# Nanobody design against a Chloroflexota flavin reductase family protein

A tryptophan on one strand of the target, a flavin reductase family protein from Chloroflexota, marks a site that also includes a long, acidic loop. The binder is a nanobody. All structures and binding outcomes here are computed, with none measured in the lab.

Target sequence: MKQGGAMSQVDGQSFKNILACWTAGITVVSVASRGDWQAITVNSFASVSMQPPFIVLNIANRLDIAAYIRREKHFAISILSDQQLELGKRFAGYYDHLRENRFEGLDCETSALGDPIIDESMAWLSCELQQRIDVGENSMILGKVVEGGWTDDKLPLLYHNRQWGVFQSQEDK

Starting nanobody: QVQLVESGGGLVQAGGSLRLSCAASGFTRTNYPMYWYRQAPGKEREWVAAIGSGGSYIEYADSVKGRFTISRDNAKNTVYLQMNSLKPEDTAVYYCYVQQSRKYWGQGTQVTVSA

The two are predicted to dock like this:
Amino acid sequence: MKQGGAMSQVDGQSFKNILACWTAGITVVSVASRGDWQAITVNSFASVSMQPPFIVLNIANRLDIAAYIRREKHFAISILSDQQLELGKRFAGYYDHLRENRFEGLDCETSALGDPIIDESMAWLSCELQQRIDVGENSMILGKVVEGGWTDDKLPLLYHNRQWGVFQSQEDK
Amino acid sequence: QVQLVESGGGLVQAGGSLRLSCAASGFTRTNYPMYWYRQAPGKEREWVAAIGSGGSYIEYADSVKGRFTISRDNAKNTVYLQMNSLKPEDTAVYYCYVQQSRKYWGQGTQVTVSA
Repeated sequence: MKQGGAMSQVDGQSFKNILACWTAGITVVSVASRGDWQAITVNSFASVSMQPPFIVLNIANRLDIAAYIRREKHFAISILSDQQLELGKRFAGYYDHLRENRFEGLDCETSALGDPIIDESMAWLSCELQQRIDVGENSMILGKVVEGGWTDDKLPLLYHNRQWGVFQSQEDK
Repeated sequence: QVQLVESGGGLVQAGGSLRLSCAASGFTRTNYPMYWYRQAPGKEREWVAAIGSGGSYIEYADSVKGRFTISRDNAKNTVYLQMNSLKPEDTAVYYCYVQQSRKYWGQGTQVTVSA
């Protein structure tokens, strides 16, 4: 006889605790619209396909950047290094004094599509919006990669258990 | 000292043409989009056109599509706005604009289109 039709329901706090066990890299997703820049720190980034080159990320629908991506249909992704903790926090909203302009004091290169790219990142991608799927309070953003760059000499900024961290190779043990 | 200097404005009859220039200097980077805005008397400043640093990203406001052409010469750090088939509604002060760590505006150049 099965137990109550289902094992147990995952409540909101249990789900958050489960997700906190998952380690992710940190990205900054950015878009320019008529010279107005928006960006947000995102840790939901993943590859989808190599040929064609697709990525996915999730953006809360309430954020202004979600509307910008929907309107402009392009965006950039900067993969942060472990030397960029301050920028990861800045675009995650940790600094209230920057709320009106998260880019205050930052100069950025721009992609061919005109989106700002965070300087000194490990890697960056420029994407065209391929598809947007509403999933509850978020949208799943499928991006087709049209441009990018990387470097070999940096280590990633990580997020695990609600804490910012660094990568340490097991080869160093 | 960052500077944006517009030129090429003037008085023109409806149906005529003007070419605006924006010379940029003092920026530490050459990879920046440039924008044209305009402000008619009694109205808010409105976006007109955009061009990316490589010249391939180009956008126009609906009101000027097909009549205005934005271009750039990176060797001269200059952006141009070719305005054809001008209408009295195009009468405004035209500003060039760059965003970097700050939002930089030029002083503007007056365009007046008479009936």

Numbering is sequential along each chain and follows no antibody scheme. Initially, the binder's CDR1 lies along the target's Asp107 to Thr110, CDR2 touches Leu113, and CDR3 reaches Gly35, Trp37 and Gly105 to Asp107. Each step modifies the current lead, the best design so far, and is compared with it.

Step 1. In the model, arginine in place of Gln99 and glutamine in place of Arg102 render the binder much stickier. Gln99 only rested against the target's Trp37, whereas the longer arginine also covers Gly35 and hydrogen-bonds to Asn101. Position 102 makes little contact either way, so Arg99 is the likelier contributor, though neither swap is tested alone. Both carry forward.

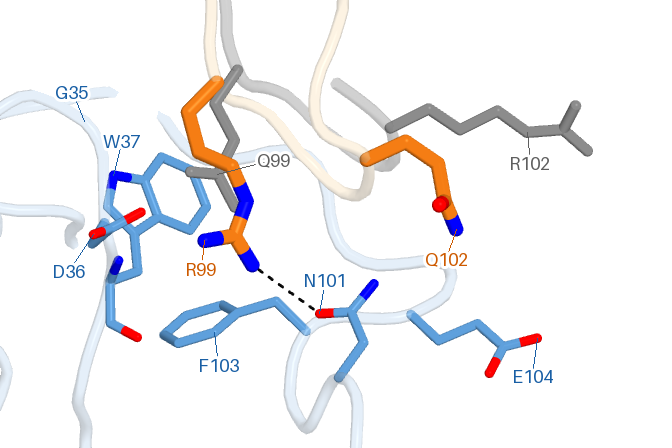
Arg99 and Gln102 near the target's Gly35, Trp37, Asn101 and Glu104, with old side chains gray, new ones orange and target residues blue. Here and below, any dashes link polar atoms that lie close in one sampled model; the text counts only contacts that most of the models share.

Step 2. Introduced together, phenylalanine in place of Glu59 and asparagine in place of Tyr97 severely impair predicted binding. Glu59 sat near a like charge, the target's Glu72, while Tyr97 lay against Gly35 and bonded to its backbone. Asparagine may be too short for that role, but no reliable pose emerges to check. The lead stands.

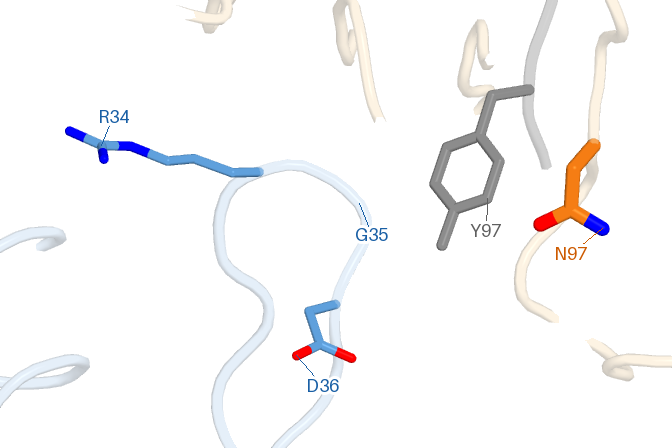
Asparagine in place of Tyr97, near the target's Arg34, Gly35 and Asp36.

Step 3. Once histidine replaces Asn31 and tyrosine replaces Arg99, the modelled interaction is badly undermined. Asn31 bonded to the target's Glu109 and Thr110, and Arg99 to its Asn101. Rigid rings may fit these spots poorly, although the variant's placement is too uncertain to tell. Neither swap is kept.

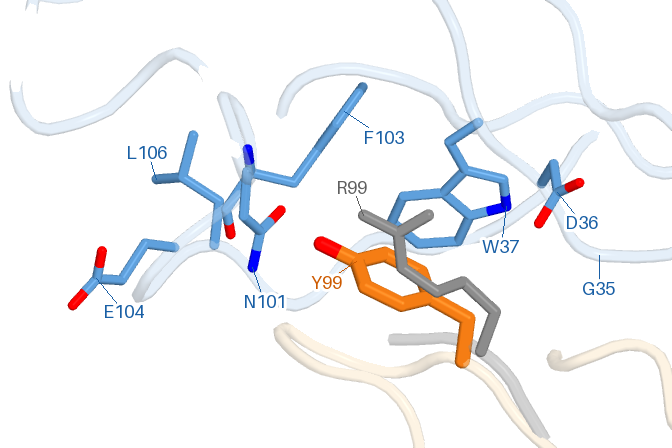
Tyrosine in place of Arg99, laid onto the earlier pose near the target's Gly35, Trp37 and Asn101.

Step 4. Here is the prediction for phenylalanine in place of Tyr32 and glycine in place of Tyr35: binding is sharply down. Tyr32 only grazed the target, but Tyr35 covered its Arg34 and Gly35 and bonded to the Gly35 backbone. Glycine offers none of this, and the binder's Arg99 also loses contacts. New CDR2 hydrogen bonds apparently cannot compensate, and the lead stays.

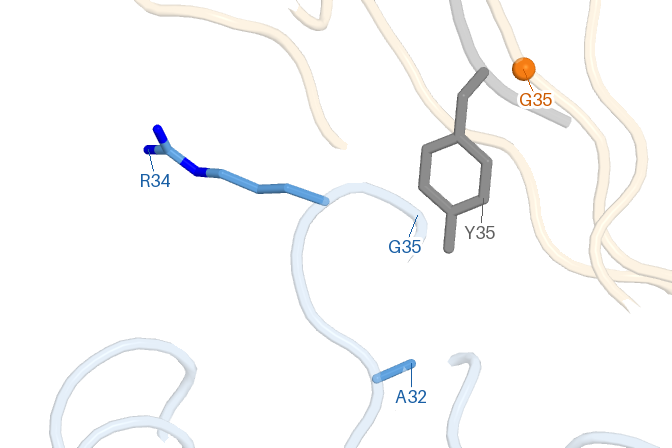
Glycine in place of Tyr35, opposite the target's Arg34 and Gly35.

Step 5. Tryptophan in place of Tyr35 and histidine in place of Tyr97 render the modelled binder far less sticky. Tryptophan keeps the packing on the target's Arg34 and Gly35 but loses the hydrogen bond; histidine keeps its bond to Gly35 but loses the packing. Arg99 gains a salt bridge to the target's Asp36, yet the patch seems to need tyrosine's combination of ring and hydroxyl. Both tyrosines remain.

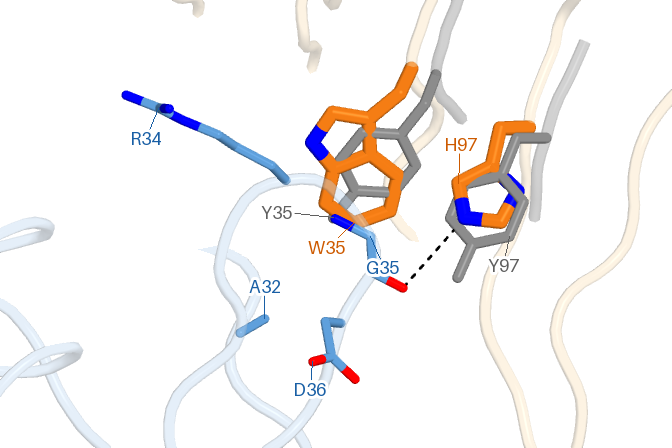
Trp35 and His97 beside the target's Arg34, Gly35 and Asp36.

Step 6. In this binder, arginine in place of Thr30 and phenylalanine in place of Tyr57 improve predicted binding. Arg30 brushes the target's Glu109, where threonine had no lasting contact, and its charge may suit the acidic loop. Phe57 covers the target's Leu113 and Gly114 as tyrosine did, while the binder's Ser56 newly packs on Ala112 and bonds to its backbone. The pair joins the lead.

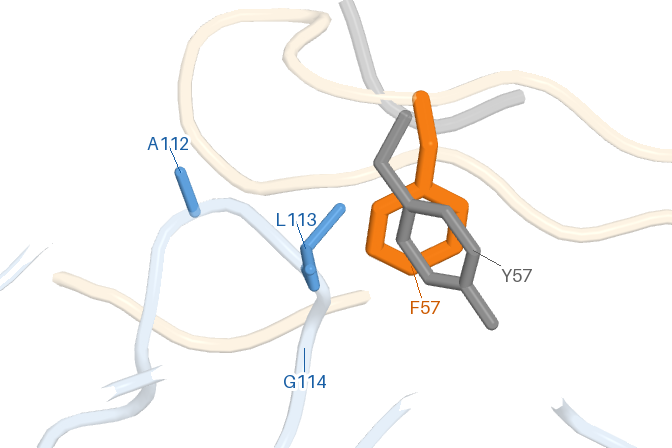
Phenylalanine in place of Tyr57, by the target's Ala112, Leu113 and Gly114.

Step 7. With glycine in place of Ser56 and asparagine in place of Ser101, the computed interaction is greatly weakened. Glycine gives up the hold on the target's Ala112. Ser101 nestled against the target's Gly105 and Leu106 and bonded to Asn101 and Asp107; its replacement merely leans on Asp107, perhaps for lack of room. Both serines stay.

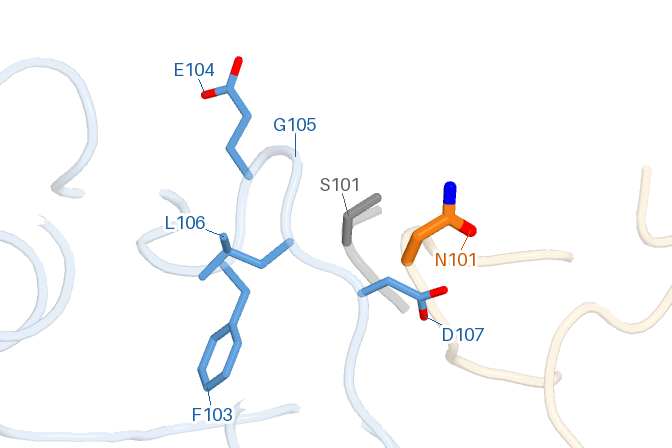
Asparagine in place of the binder's Ser101, beside the target's Gly105, Leu106 and Asp107.

Step 8. For serine in place of Asn31 and arginine in place of Tyr35, predicted binding is steeply down. The old residues bonded to the target's Glu109, Thr110 and Gly35. Arg35 would bring positive charge toward the target's Arg34, but without a dependable pose, repulsion is only a guess. The lead is unchanged.

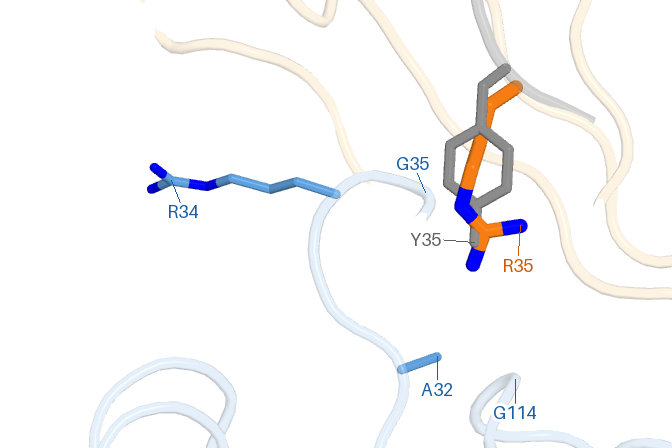
Arginine in place of Tyr35, near the target's Arg34 and Gly35.

Step 9. Tyrosine in place of Ser56 and methionine in place of Gln100 make the binder much less sticky in the model. Tyrosine loses serine's contact with the target's Ala112. Gln100 lay on the target's Asp107 and bonded to the Cys108 backbone, whereas nonpolar methionine just skims Trp37. CDR1 gains salt bridges to Asp107 but sheds other contacts. Both swaps are dropped.

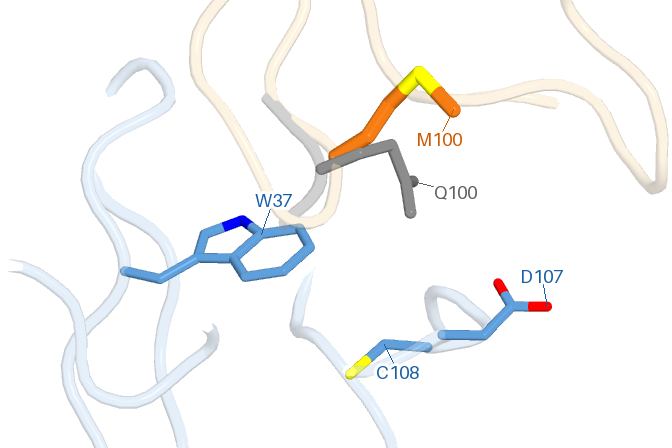
Methionine in place of Gln100, near the target's Trp37, Asp107 and Cys108.

Step 10. Together, methionine in place of Arg30 and lysine in place of Arg99 strongly impair modelled binding. Met30 grazes the target's Glu109 as arginine did, but without its charge. Lys99 still packs on the target's Gly35 and Trp37, yet misses the Asn101 hydrogen bond and the Asp36 salt bridge that Arg99 makes in this lead. Arginine's broad, multi-donor tip may matter beyond its charge. The lead holds.

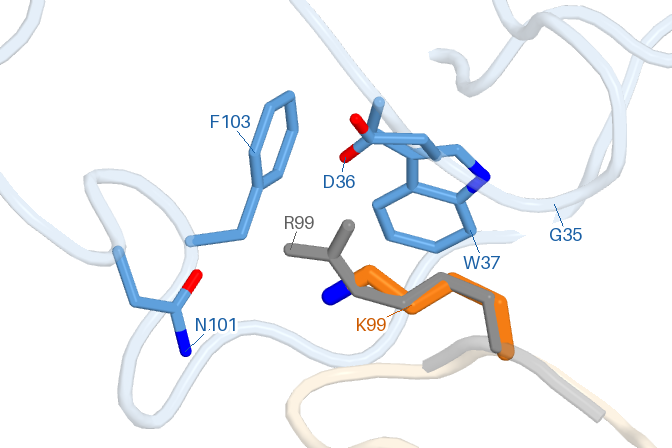
Lysine in place of Arg99, among the target's Gly35, Asp36, Trp37 and Asn101.

Step 11. Once lysine replaces Arg29 and arginine replaces Asn31, the predicted interaction is strengthened. Lys29 loses a bond to the target's Asp107 backbone but keeps the packing along Asp107 to Glu109 and the Asp119 salt bridge. Arg31 retains backbone bonds to the target's Glu109 and Thr110 and reaches Glu147, a new salt bridge that plausibly helps. The binder's Arg30 backbone now bonds to Glu109 too. This becomes the current lead.

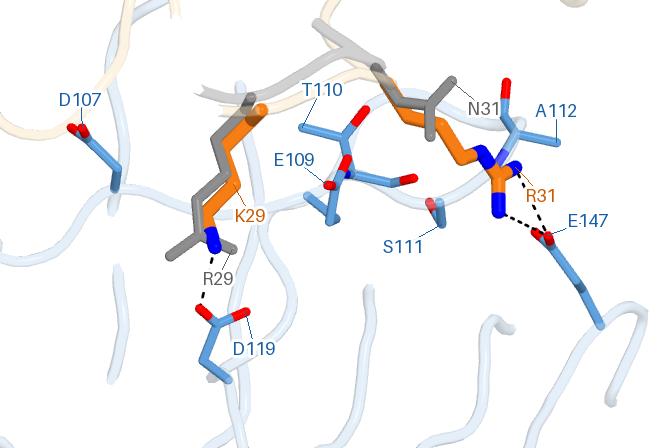
Lys29 and Arg31 with the target's Glu109, Thr110, Asp119 and Glu147.

Step 12. The prediction for arginine in place of Lys29 and glycine in place of Gln102 is that binding is far down. Arg29 forms salt bridges with the target's Glu109 and Asp119 but leaves Asp107 and Cys108, and binder residues 30 and 31 lose backbone bonds. Arginine served in earlier leads, so it may fit less well alongside Arg31. Glycine removes little contact but could loosen CDR3. Neither is adopted.

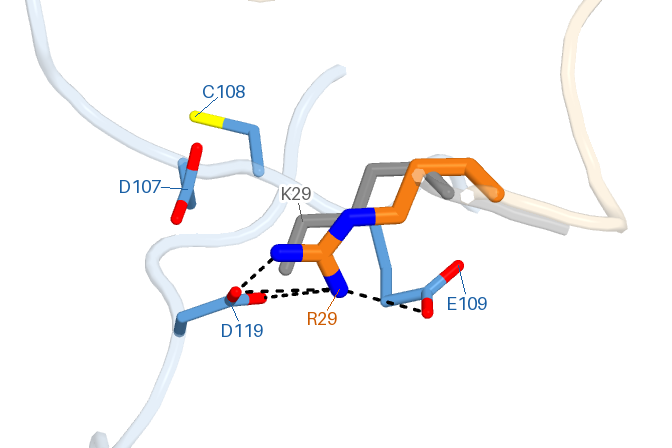
Arginine in place of Lys29, near the target's Asp107, Glu109 and Asp119.

Step 13. Glutamate in place of both Pro33 and Arg99 leaves the modelled binder far less sticky. Pro33 rested on the target's Thr110 and Gly114, and Arg99 on Gly35 and Trp37. No trustworthy complex is predicted, though added negative charge is probably unwelcome on this acidic surface. The lead remains.

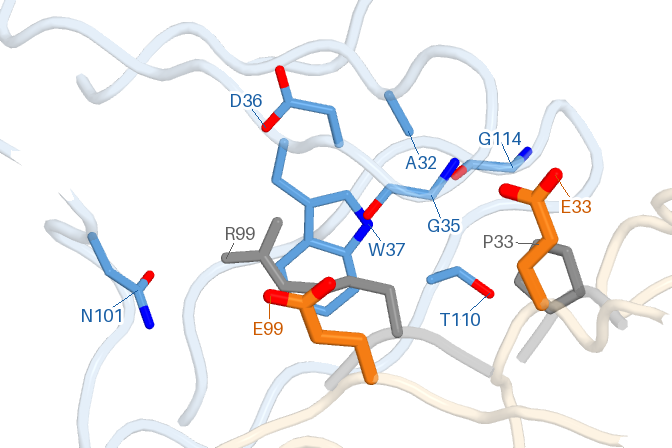
Glu33 and Glu99 near the target's Asp36, Trp37, Thr110 and Gly114.

Step 14. Introducing asparagine in place of Arg30 and threonine in place of Ser56 has essentially no effect on predicted binding. Residue 30 bonds to the target's Glu109 through its backbone, which asparagine preserves. Threonine, another small hydroxyl residue, reproduces serine's contacts with the target's Ala112. The lead is retained.

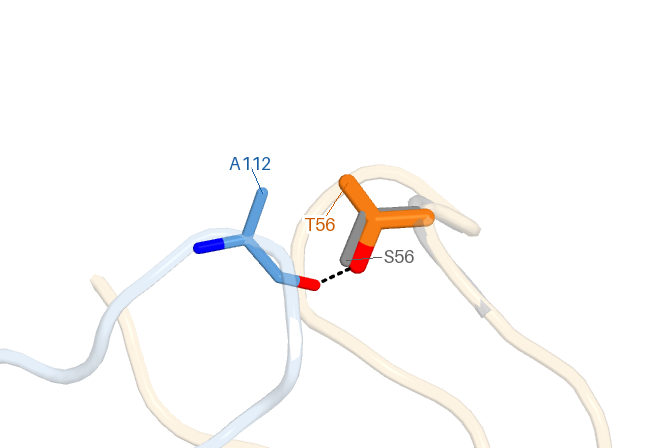
Threonine in place of Ser56, against the target's Ala112.

Step 15. With arginine in place of both Lys29 and Gln100, the computed interaction is undermined. Arg100 keeps the bond to the target's Cys108 and adds a salt bridge to Asp107. However, Arg29 loses lysine's contacts, and the binder's Ser101 and Arg30 release their bonds to Asp107 and Glu109, which seems to outweigh the gain. Both swaps are discarded.

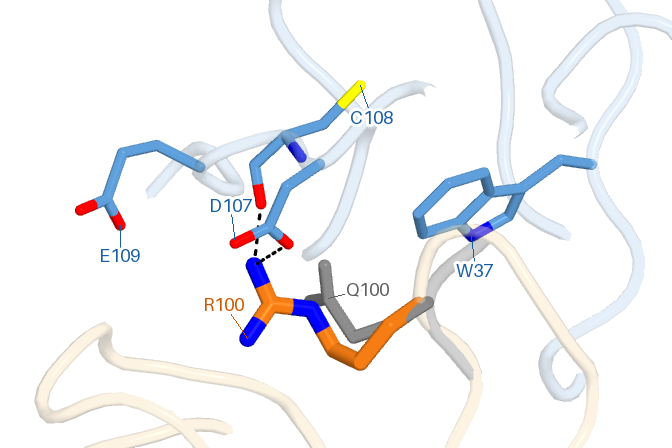
Arginine in place of Gln100, beside the target's Asp107 and Cys108.

Step 16. For tyrosine in place of Phe57 and glutamine in place of Arg99, predicted binding is heavily down. Tyr57 touches the target's Leu113 but not Gly114, and the binder's Ser56 lets go of Ala112. Gln99 bonds to the target's Asp36 and Trp37 backbone, but lacks arginine's charge and its bond to Asn101. Either reversion could be responsible, and neither is kept.

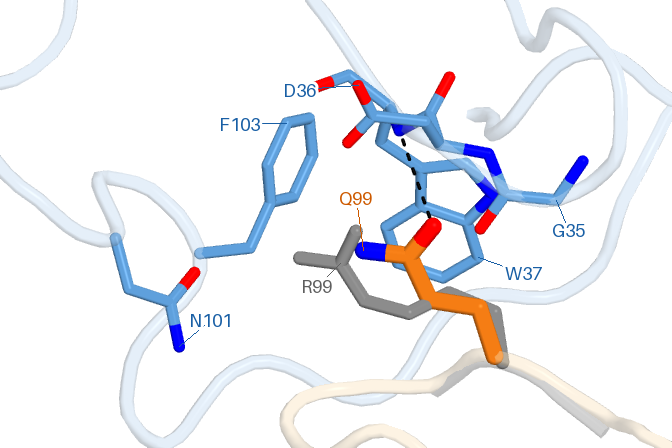
Glutamine in place of Arg99, near the target's Gly35, Asp36, Trp37 and Asn101.

The best design is that of step 11, carrying Lys29, Arg30, Arg31, Phe57, Arg99 and Gln102. It has a confidently modelled interface and is predicted to bind far better than the start.

Final nanobody: QVQLVESGGGLVQAGGSLRLSCAASGFTKRRYPMYWYRQAPGKEREWVAAIGSGGSFIEYADSVKGRFTISRDNAKNTVYLQMNSLKPEDTAVYYCYVRQSQKYWGQGTQVTVSA

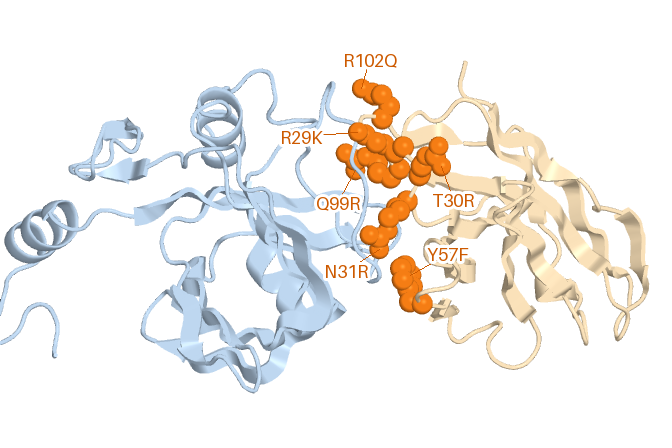
The final complex, with the target pale blue, the binder pale orange and side chains that differ from the start as orange spheres.

Because swaps came in pairs, single-position preferences are inferences. Along the target's acidic loop, the predictions favor a CDR1 with backbone bonds to Glu109 and Thr110, Lys29 reaching Asp119 and Arg31 reaching Glu147; position 30 also accepts asparagine. Around the target's Arg34, Gly35 and Trp37, they favor tyrosines at binder positions 35 and 97 and arginine at 99. Elsewhere they favor serine or threonine at 56, phenylalanine at 57, glutamine at 100 and a small serine at 101. They argue against adding acids at 33 and 99, replacing the paired tyrosines, or gaining a salt bridge at the cost of existing hydrogen bonds and packing.